Substitutions in an antibody Fv modelled against a Streptomyces peptidoglycan binding-like domain

A histidine flanked by glycines, in a loop that follows a helix, is the most distinctive residue of this site. The target is a Streptomyces protein containing a peptidoglycan binding-like domain. All structures and outcomes here are predictions, and none rests on a binding measurement.

Target sequence: MRFNPTALKAAAVATLAAATLGGALAAPASAAPGVPTISVGSKSTHGVWCVQKAVNNWAERTGHGRPLGEDGVFGAGTKAWVVKFQVASGLNNDGKVGPQTGKSILDNAGGYRNYCWTYVPSPN

Starting Fv: VH: EVQLVESGGGLVQPGGSLRLSCATSGYLSSSDYMHWMRQAPGKGLEWVAGILLRDGSTSYADSVKGRFTISVDKSKNTLYLQMNSLRAEDTAVYYCARVTTSYIGGTYISEEVWGQGTLVTVSS VL: DIQMTQSPSSLSASVGDRVTITCRASQDIVDELNWYQQKPGKAPKLLIYYASSLASGVPSRFSGSGSGTDYTLTISSLQPEDFATYYCQQDLKPPRTFGAGTKVEIK

In silico complex, binder last:
Amino acid sequence: MRFNPTALKAAAVATLAAATLGGALAAPASAAPGVPTISVGSKSTHGVWCVQKAVNNWAERTGHGRPLGEDGVFGAGTKAWVVKFQVASGLNNDGKVGPQTGKSILDNAGGYRNYCWTYVPSPN
Amino acid sequence: EVQLVESGGGLVQPGGSLRLSCATSGYLSSSDYMHWMRQAPGKGLEWVAGILLRDGSTSYADSVKGRFTISVDKSKNTLYLQMNSLRAEDTAVYYCARVTTSYIGGTYISEEVWGQGTLVTVSS
Amino acid sequence: DIQMTQSPSSLSASVGDRVTITCRASQDIVDELNWYQQKPGKAPKLLIYYASSLASGVPSRFSGSGSGTDYTLTISSLQPEDFATYYCQQDLKPPRTFGAGTKVEIK
Repeated sequence: MRFNPTALKAAAVATLAAATLGGALAAPASAAPGVPTISVGSKSTHGVWCVQKAVNNWAERTGHGRPLGEDGVFGAGTKAWVVKFQVASGLNNDGKVGPQTGKSILDNAGGYRNYCWTYVPSPN
Repeated sequence: EVQLVESGGGLVQPGGSLRLSCATSGYLSSSDYMHWMRQAPGKGLEWVAGILLRDGSTSYADSVKGRFTISVDKSKNTLYLQMNSLRAEDTAVYYCARVTTSYIGGTYISEEVWGQGTLVTVSS
Repeated sequence: DIQMTQSPSSLSASVGDRVTITCRASQDIVDELNWYQQKPGKAPKLLIYYASSLASGVPSRFSGSGSGTDYTLTISSLQPEDFATYYCQQDLKPPRTFGAGTKVEIK
């Protein structure tokens, strides 16, 4: 299945715009419970894309450019950079995106935070 | 072949302000990361601040947070360091640097160019 | 902050000698280590990035190695132009911290 990052960006923007148009307070105080761990071979194409996007955003802000293809395929290259992200963030560095790593992923998702909240595990 | 030239250094009293400039000879790309380092006379290197051109996100050393502001004017191809509330320990040669990275076929390539520096002396 | 401990602080060597400089990080930096050369009155120059990758135009007598917390710069056969101060620097996360430097002097 071909991954379209422009369509994902548009969906994330629509979610943010709807929240702001409603005059709601800052984002709802809900977590994304029950989202499975994202790791090598994960079929969660949208979740993997979110991981890759956030890791690239973080890498770029530390002067490393954007090392990952944002293709929704969690391969060895994505794992290696997740490990590096985890070490830099003081997280367990197993290369797997569970709830604790997922929280940090969402903090680095930029304008896609609300979209990625659906697909990335985070603590309750 | 990109060259960086710092300017704006000089003698200033404690509590004073200076703005350093770093002119680049080439065009800046949104993917570039730029930063300031400094070196007190006879001492080692210290990182001061960094900025990602893409989104303007910044980071600072603890010793300068709240007093220094890094910024970029892309139309002038110029990096700035606004230094306020200067102290004697800010006396140093200040260097700007530009980092350009790429990942060609998974191979990490990093290029880093430094200017020749500008001296800031903070003395009563 | 990640502290970088560089050793030795200085050394004297002759042209042709093999020179080794070490750098220890206070935590795992996942190969995010740069080496810089600085000659008196000049800006630093990047020699090695990502622990072992040679920067453009750097002679092959320079090499970097190590992993985790322990890293090494080696000059296989010291040349007259290599007398300088060398700095390691971690590049994993801000603040980007440097070692105190190693001055390499002619014997």

The histidine is target H64, in the loop from G63 to P67. Helices supply target E60, R61 and T62 on one side and W81, K84, V87 and A88 on the other. Binder residues are marked HC (heavy chain) or LC (light chain) and numbered sequentially along each chain. In the starting model, CDR-H2 faces target E60 and R61, CDR-H3 follows the loop, and the light chain spans target H64 to A88. Each step modifies the running best and is compared with it.

Step 1. LC D28→E and LC E32→D, both in CDR-L1, are favored by the calculation. LC D28 only grazes target V87, whereas the longer glutamate rests against it. The shortened side chain at LC 32 keeps its hydrogen bond to target H64, its salt bridge to K84 and its packing against both. The added reach toward the valine may explain the gain, although neither substitution is tested alone. Both enter the running best.

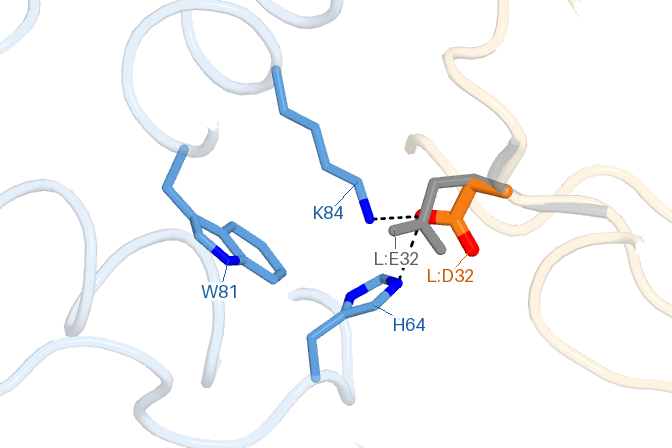
LC E32→D beside target H64, W81 and K84, with the old side chain gray, the new one orange and target residues blue. Only one of the repeated predictions is pictured each time, with dashes for its possible hydrogen bonds; the text counts only contacts that most of the models share.

Step 2. With HC L52→Q in CDR-H2 and LC L92→I in CDR-L3, predicted binding is much weaker. The glutamine lies against target E60 and R61 as the leucine does, and the isoleucine adds V87 to existing contacts with K84 and A88. Elsewhere, despite some new contacts, HC D55 loses its salt bridge to target R61 and HC T101 its hydrogen bond to the G65 backbone. These indirect losses may outweigh the extra packing. Both leucines stay.

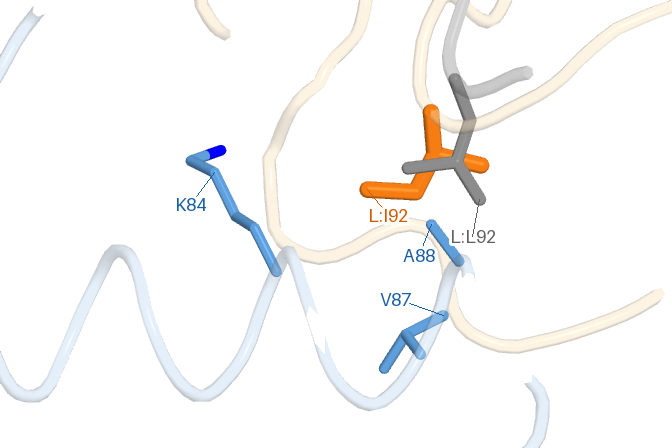
LC L92→I with target K84, V87 and A88.

Step 3. LC R96→K, in CDR-L3, gives stronger predicted binding. The arginine has no persistent contact with the target, while the lysine donates a hydrogen bond to the backbone of target T62. Carbonyls at the end of a helix often lack partners, and a compact ammonium group plausibly reaches this one more easily than a broad guanidinium. The gain belongs to this substitution alone, and it is carried forward.

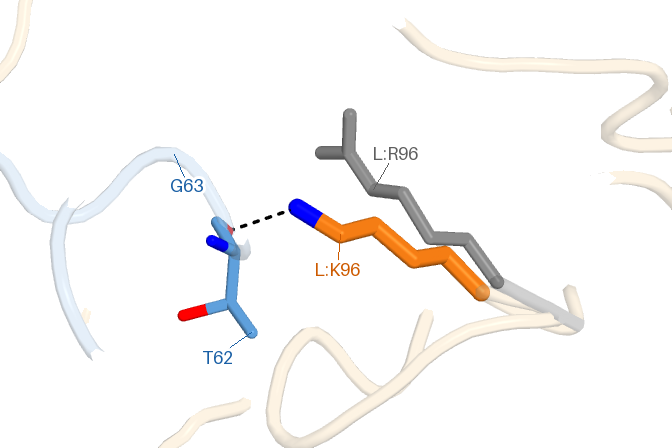
LC R96→K with target T62 and G63.

Step 4. The CDR-H3 pair HC T101→E and HC Y103→R is strongly disfavored. The glutamate touches target H64 and G65 but lacks the threonine's hydrogen bond to the G65 backbone. HC Y103 bonds to the backbone of target H64 and covers G65, R66, P67 and W81, whereas the arginine meets only P67, through packing and a backbone hydrogen bond. The smaller footprint is a likely cost, and the pair is discarded.

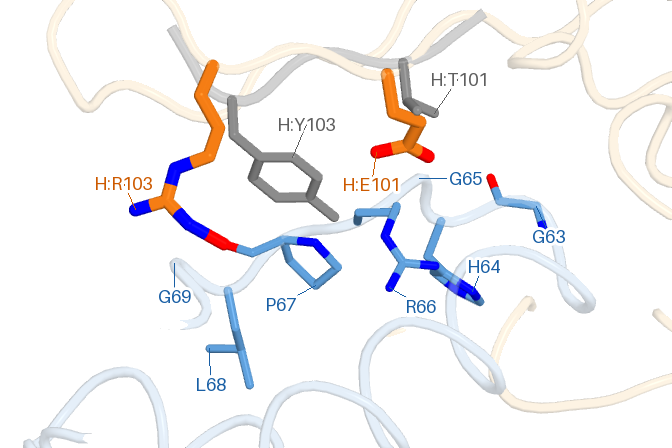
HC T101→E and HC Y103→R along the target stretch from G63 to G69.

Step 5. Combining HC D55→K in CDR-H2 with LC K93→G in CDR-L3 makes predicted binding far weaker. The aspartate's salt bridge to target R61 disappears, and the incoming lysine, which shares the arginine's charge, finds no partner. The glycine gives up the contact that LC K93 makes with target A88. Either loss could contribute, and neither substitution is kept.

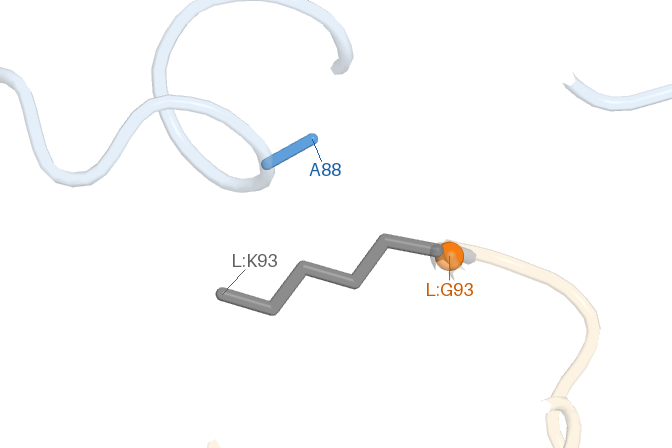
LC K93→G beside target A88.

Step 6. HC D55→S in CDR-H2 and LC L92→H in CDR-L3 are together heavily disfavored. The variant has no reliable modelled placement on the target, so its contacts cannot be read. Chemically, serine lacks the charge that pairs with target R61, and histidine is a more polar neighbor than leucine for target A88 and the aliphatic stem of K84. The running best is unchanged.

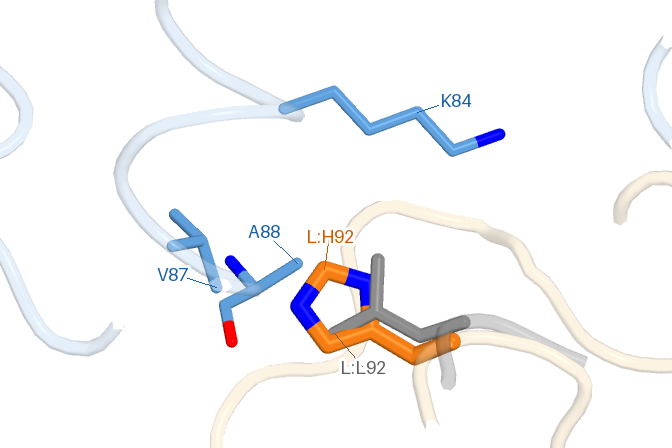
LC L92→H with target K84, V87 and A88, the variant laid onto the earlier design's pose.

Step 7. For HC T101→L in CDR-H3 with LC E28→P in CDR-L1, the calculation predicts much weaker binding. Leucine still touches target H64, but its side chain cannot hydrogen bond to the G65 backbone. Proline only brushes target V87, and HC Y33 loses contact with R61 and T62. The penalty may therefore come from several parts of the interface. Both substitutions are dropped.

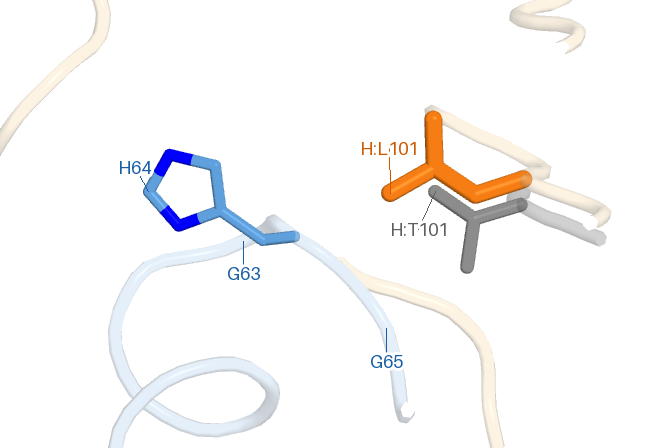
HC T101→L beside target G63, H64 and G65.

Step 8. LC D32→L, in CDR-L1, leaves predicted binding about the same. Leucine keeps contact with target K84 but forfeits the salt bridge and the hydrogen bond to H64. HC T101 and HC Y103 also lose their bonds to the loop backbone, while LC Y50 gains a hydrogen bond to target H64 and HC Y108 one to its backbone. This exchange appears to compensate, suggesting that the salt bridge is dispensable. With no gain, the aspartate remains.

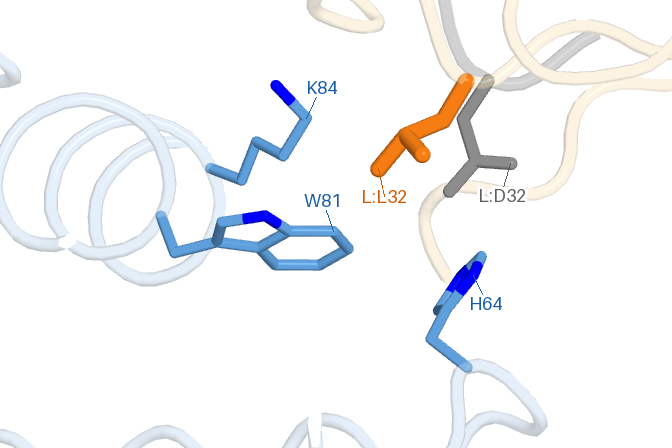
LC D32→L with target H64, W81 and K84.

Step 9. In CDR-L3, LC D91→T and LC P94→I are disfavored by the calculation. LC D91 hydrogen bonds to target H64 through its own backbone, but the threonine merely skims T62 and H64. The isoleucine loses even the proline's faint contact with target T62. Introducing a β-branched residue and removing a proline could each reshape the CDR and displace that backbone bond. The pair is not retained.

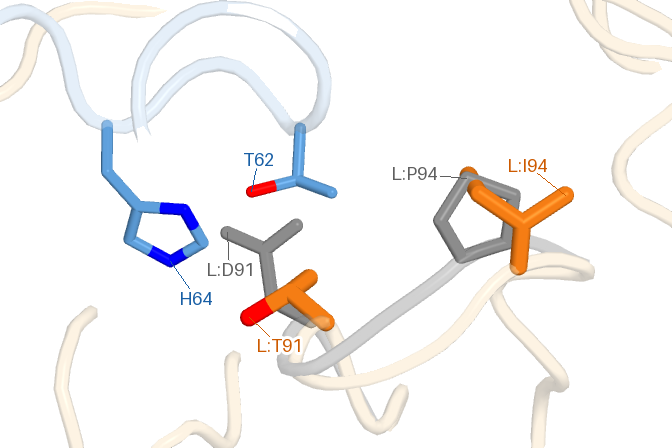
LC D91→T and LC P94→I with target T62 and H64, the old binder laid onto the new pose.

Step 10. HC T101→Q and HC Y103→S, both in CDR-H3, weaken predicted binding greatly. The glutamine hydrogen bonds along the backbone of target G63, H64 and G65, but the serine keeps none of the tyrosine's contacts with the loop or W81. As in step 4, a large penalty accompanies removal of the ring, and here added hydrogen bonds do not offset it. This points toward HC Y103 without isolating it, and both substitutions are set aside.

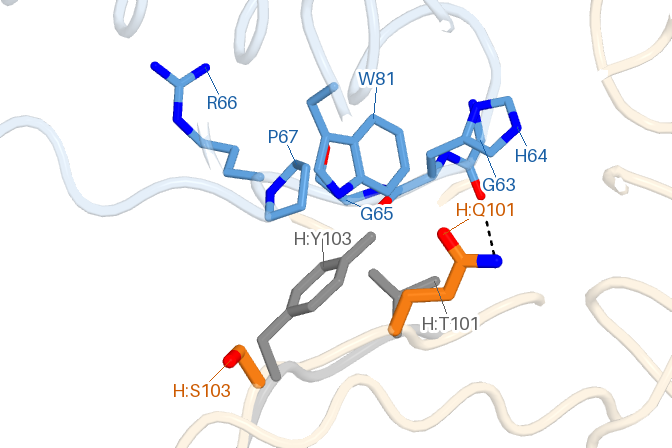
HC T101→Q and HC Y103→S with target G63 to P67 and W81.

Step 11. When HC S31→R in CDR-H1 accompanies LC D32→Y in CDR-L1, predicted binding is far weaker. The arginine, like the serine, hardly reaches target E60. The tyrosine lies against target H64, W81 and K84 without the aspartate's polar bonds, and LC L92 loses contact with K84. Because leucine gives up the same bonds harmlessly in step 8, the ring's bulk or the added arginine is a likelier cause. Neither is adopted.

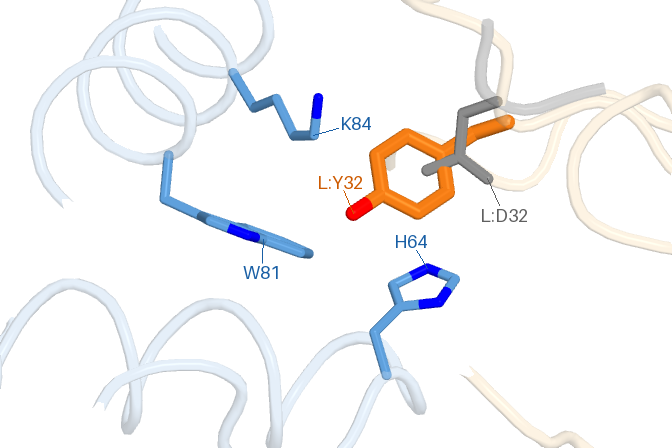
LC D32→Y with target H64, W81 and K84.

Step 12. The calculation is essentially indifferent to LC D91→Y in CDR-L3. The tyrosine preserves the hydrogen bond from its own backbone to target H64 and adds packing against the histidine, while HC Y108 and LC D32 lose theirs. Together with step 9, this suggests that backbone placement matters more than charge at LC 91. The running best keeps the aspartate.

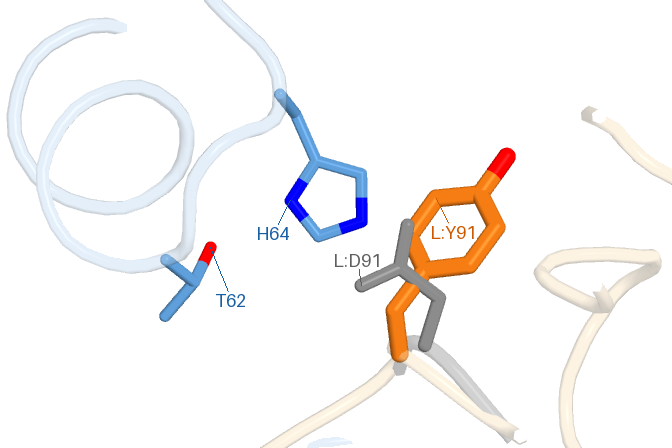
LC D91→Y with target T62 and H64.

Step 13. Pairing LC D32→H in CDR-L1 with LC D91→Y in CDR-L3 is strongly disfavored. No dependable pose emerges, so the fate of the bonds to target H64 and K84 is unknown. Since LC Y91 alone is neutral, the penalty implicates LC H32, either by itself or in combination. Two new rings might crowd target H64. The variant is abandoned.

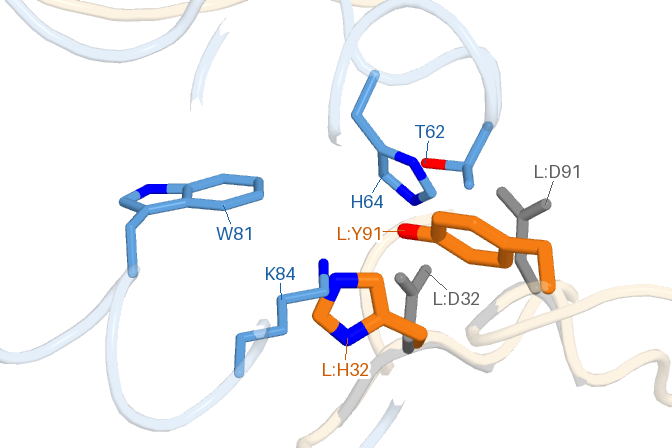
LC D32→H and LC D91→Y with target T62, H64, W81 and K84, the variant laid onto the earlier design's pose.

Step 14. HC R54→G in CDR-H2 and HC T101→G in CDR-H3 yield much weaker predicted binding. Neither glycine holds a contact, so the salt bridge to target E60 and the threonine's interactions with H64 and G65 vanish. HC Y103 also loses its bond to the backbone of target H64. Removing the like-charge approach of HC R54 to target R66 appears to be too small a benefit, and both original residues stay.

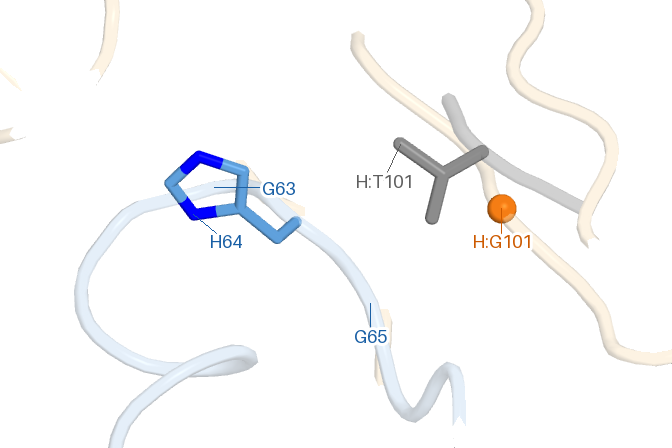
HC T101→G beside target G63, H64 and G65.

Step 15. Within CDR-H2, HC R54→H with HC D55→A is heavily disfavored by the calculation. The original residues form complementary salt bridges with target E60 and R61, which a mostly neutral histidine and an alanine are poorly suited to replace. That explanation rests on chemistry, because the variant's position on the target is too uncertain to interpret. The pair is not carried forward.

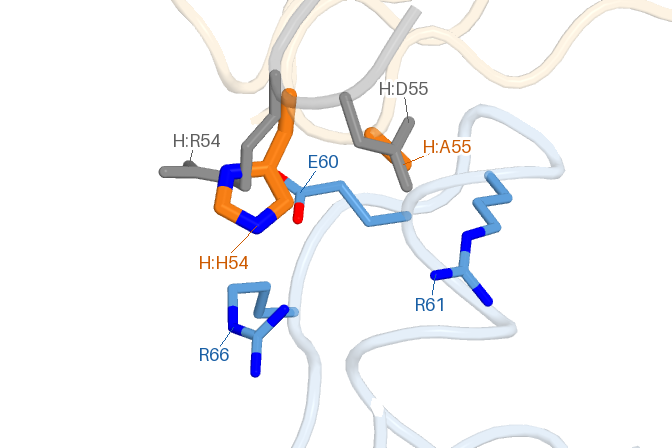
HC R54→H and HC D55→A with target E60, R61 and R66, the variant laid onto the earlier design's pose.

Step 16. With HC S57→H in CDR-H2 and HC T101→N in CDR-H3, predicted binding is stronger. The histidine lies against target R61 as the serine does, perhaps offering more surface. The asparagine hydrogen bonds to the backbone of target G63 instead of G65 and contacts both H64 and G65, although HC Y108 loses contact with H64. A short amide plausibly suits the exposed backbone of this loop, but the credit cannot be divided. Both substitutions join the running best.

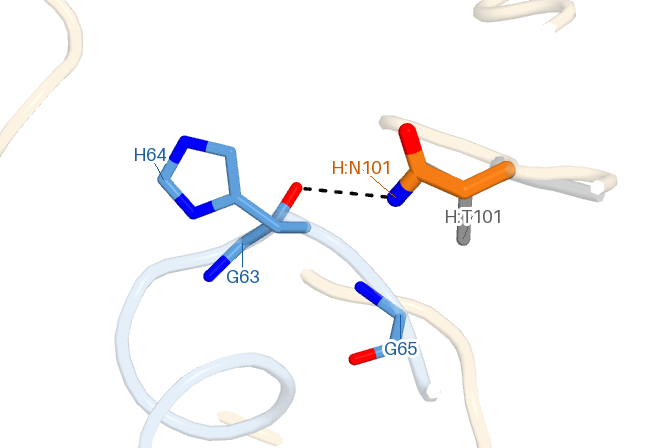
HC T101→N beside target G63, H64 and G65.

Step 17. HC D55→F, in CDR-H2, makes predicted binding far weaker. Phenylalanine forms no lasting contact in place of the salt bridge to target R61, and HC Y33 also loses contact with that arginine. A new hydrogen bond from HC H57 to target R61 does not make up the difference. This lone substitution supports the inference that the missing carboxylate also contributes in steps 5, 6 and 15. The aspartate is retained.

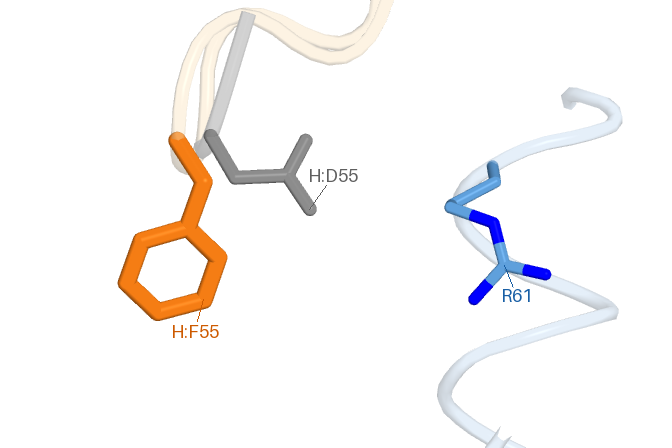
HC D55→F beside target R61.

The best design overall is that of step 16, carrying HC S57→H and T101→N with LC D28→E, E32→D and R96→K. Its interface is modelled with confidence, and its predicted binding is far stronger than that of the starting Fv.

Final Fv: VH: EVQLVESGGGLVQPGGSLRLSCATSGYLSSSDYMHWMRQAPGKGLEWVAGILLRDGHTSYADSVKGRFTISVDKSKNTLYLQMNSLRAEDTAVYYCARVTNSYIGGTYISEEVWGQGTLVTVSS VL: DIQMTQSPSSLSASVGDRVTITCRASQEIVDDLNWYQQKPGKAPKLLIYYASSLASGVPSRFSGSGSGTDYTLTISSLQPEDFATYYCQQDLKPPKTFGAGTKVEIK

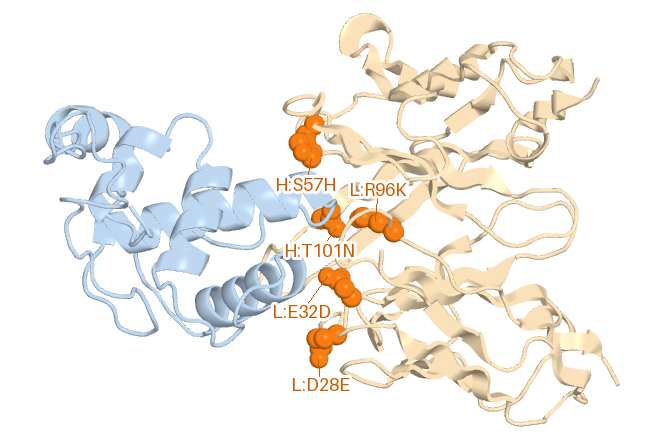
The whole final complex, with the target pale blue, the binder pale orange and side chains that differ from the start as orange spheres.

Against this target, the predictions favor charge complementarity at E60 and R61. The clearest requirement is an acidic side chain at HC 55 facing target R61, with HC Y33, L52 and H57 around the arginine and HC R54 paired with target E60. Along the target loop they favor hydrogen bonds to the backbone, from lysine at LC 96, a small polar residue such as asparagine at HC 101, and tyrosine at HC 103, whose ring also covers target R66, P67 and W81. Only the lysine among these three is tested alone.

Near target H64 and K84, the predictions accept aspartate or leucine at LC 32, and aspartate or tyrosine at LC 91, where the backbone bond to H64 persists. Target V87 and A88 are served by the aliphatic portions of LC E28, V30, L92 and K93. The calculation argues against removing the charge at HC 55 and, on the evidence of paired substitutions, against replacing HC R54, HC Y103 or LC L92, or placing a ring at LC 32.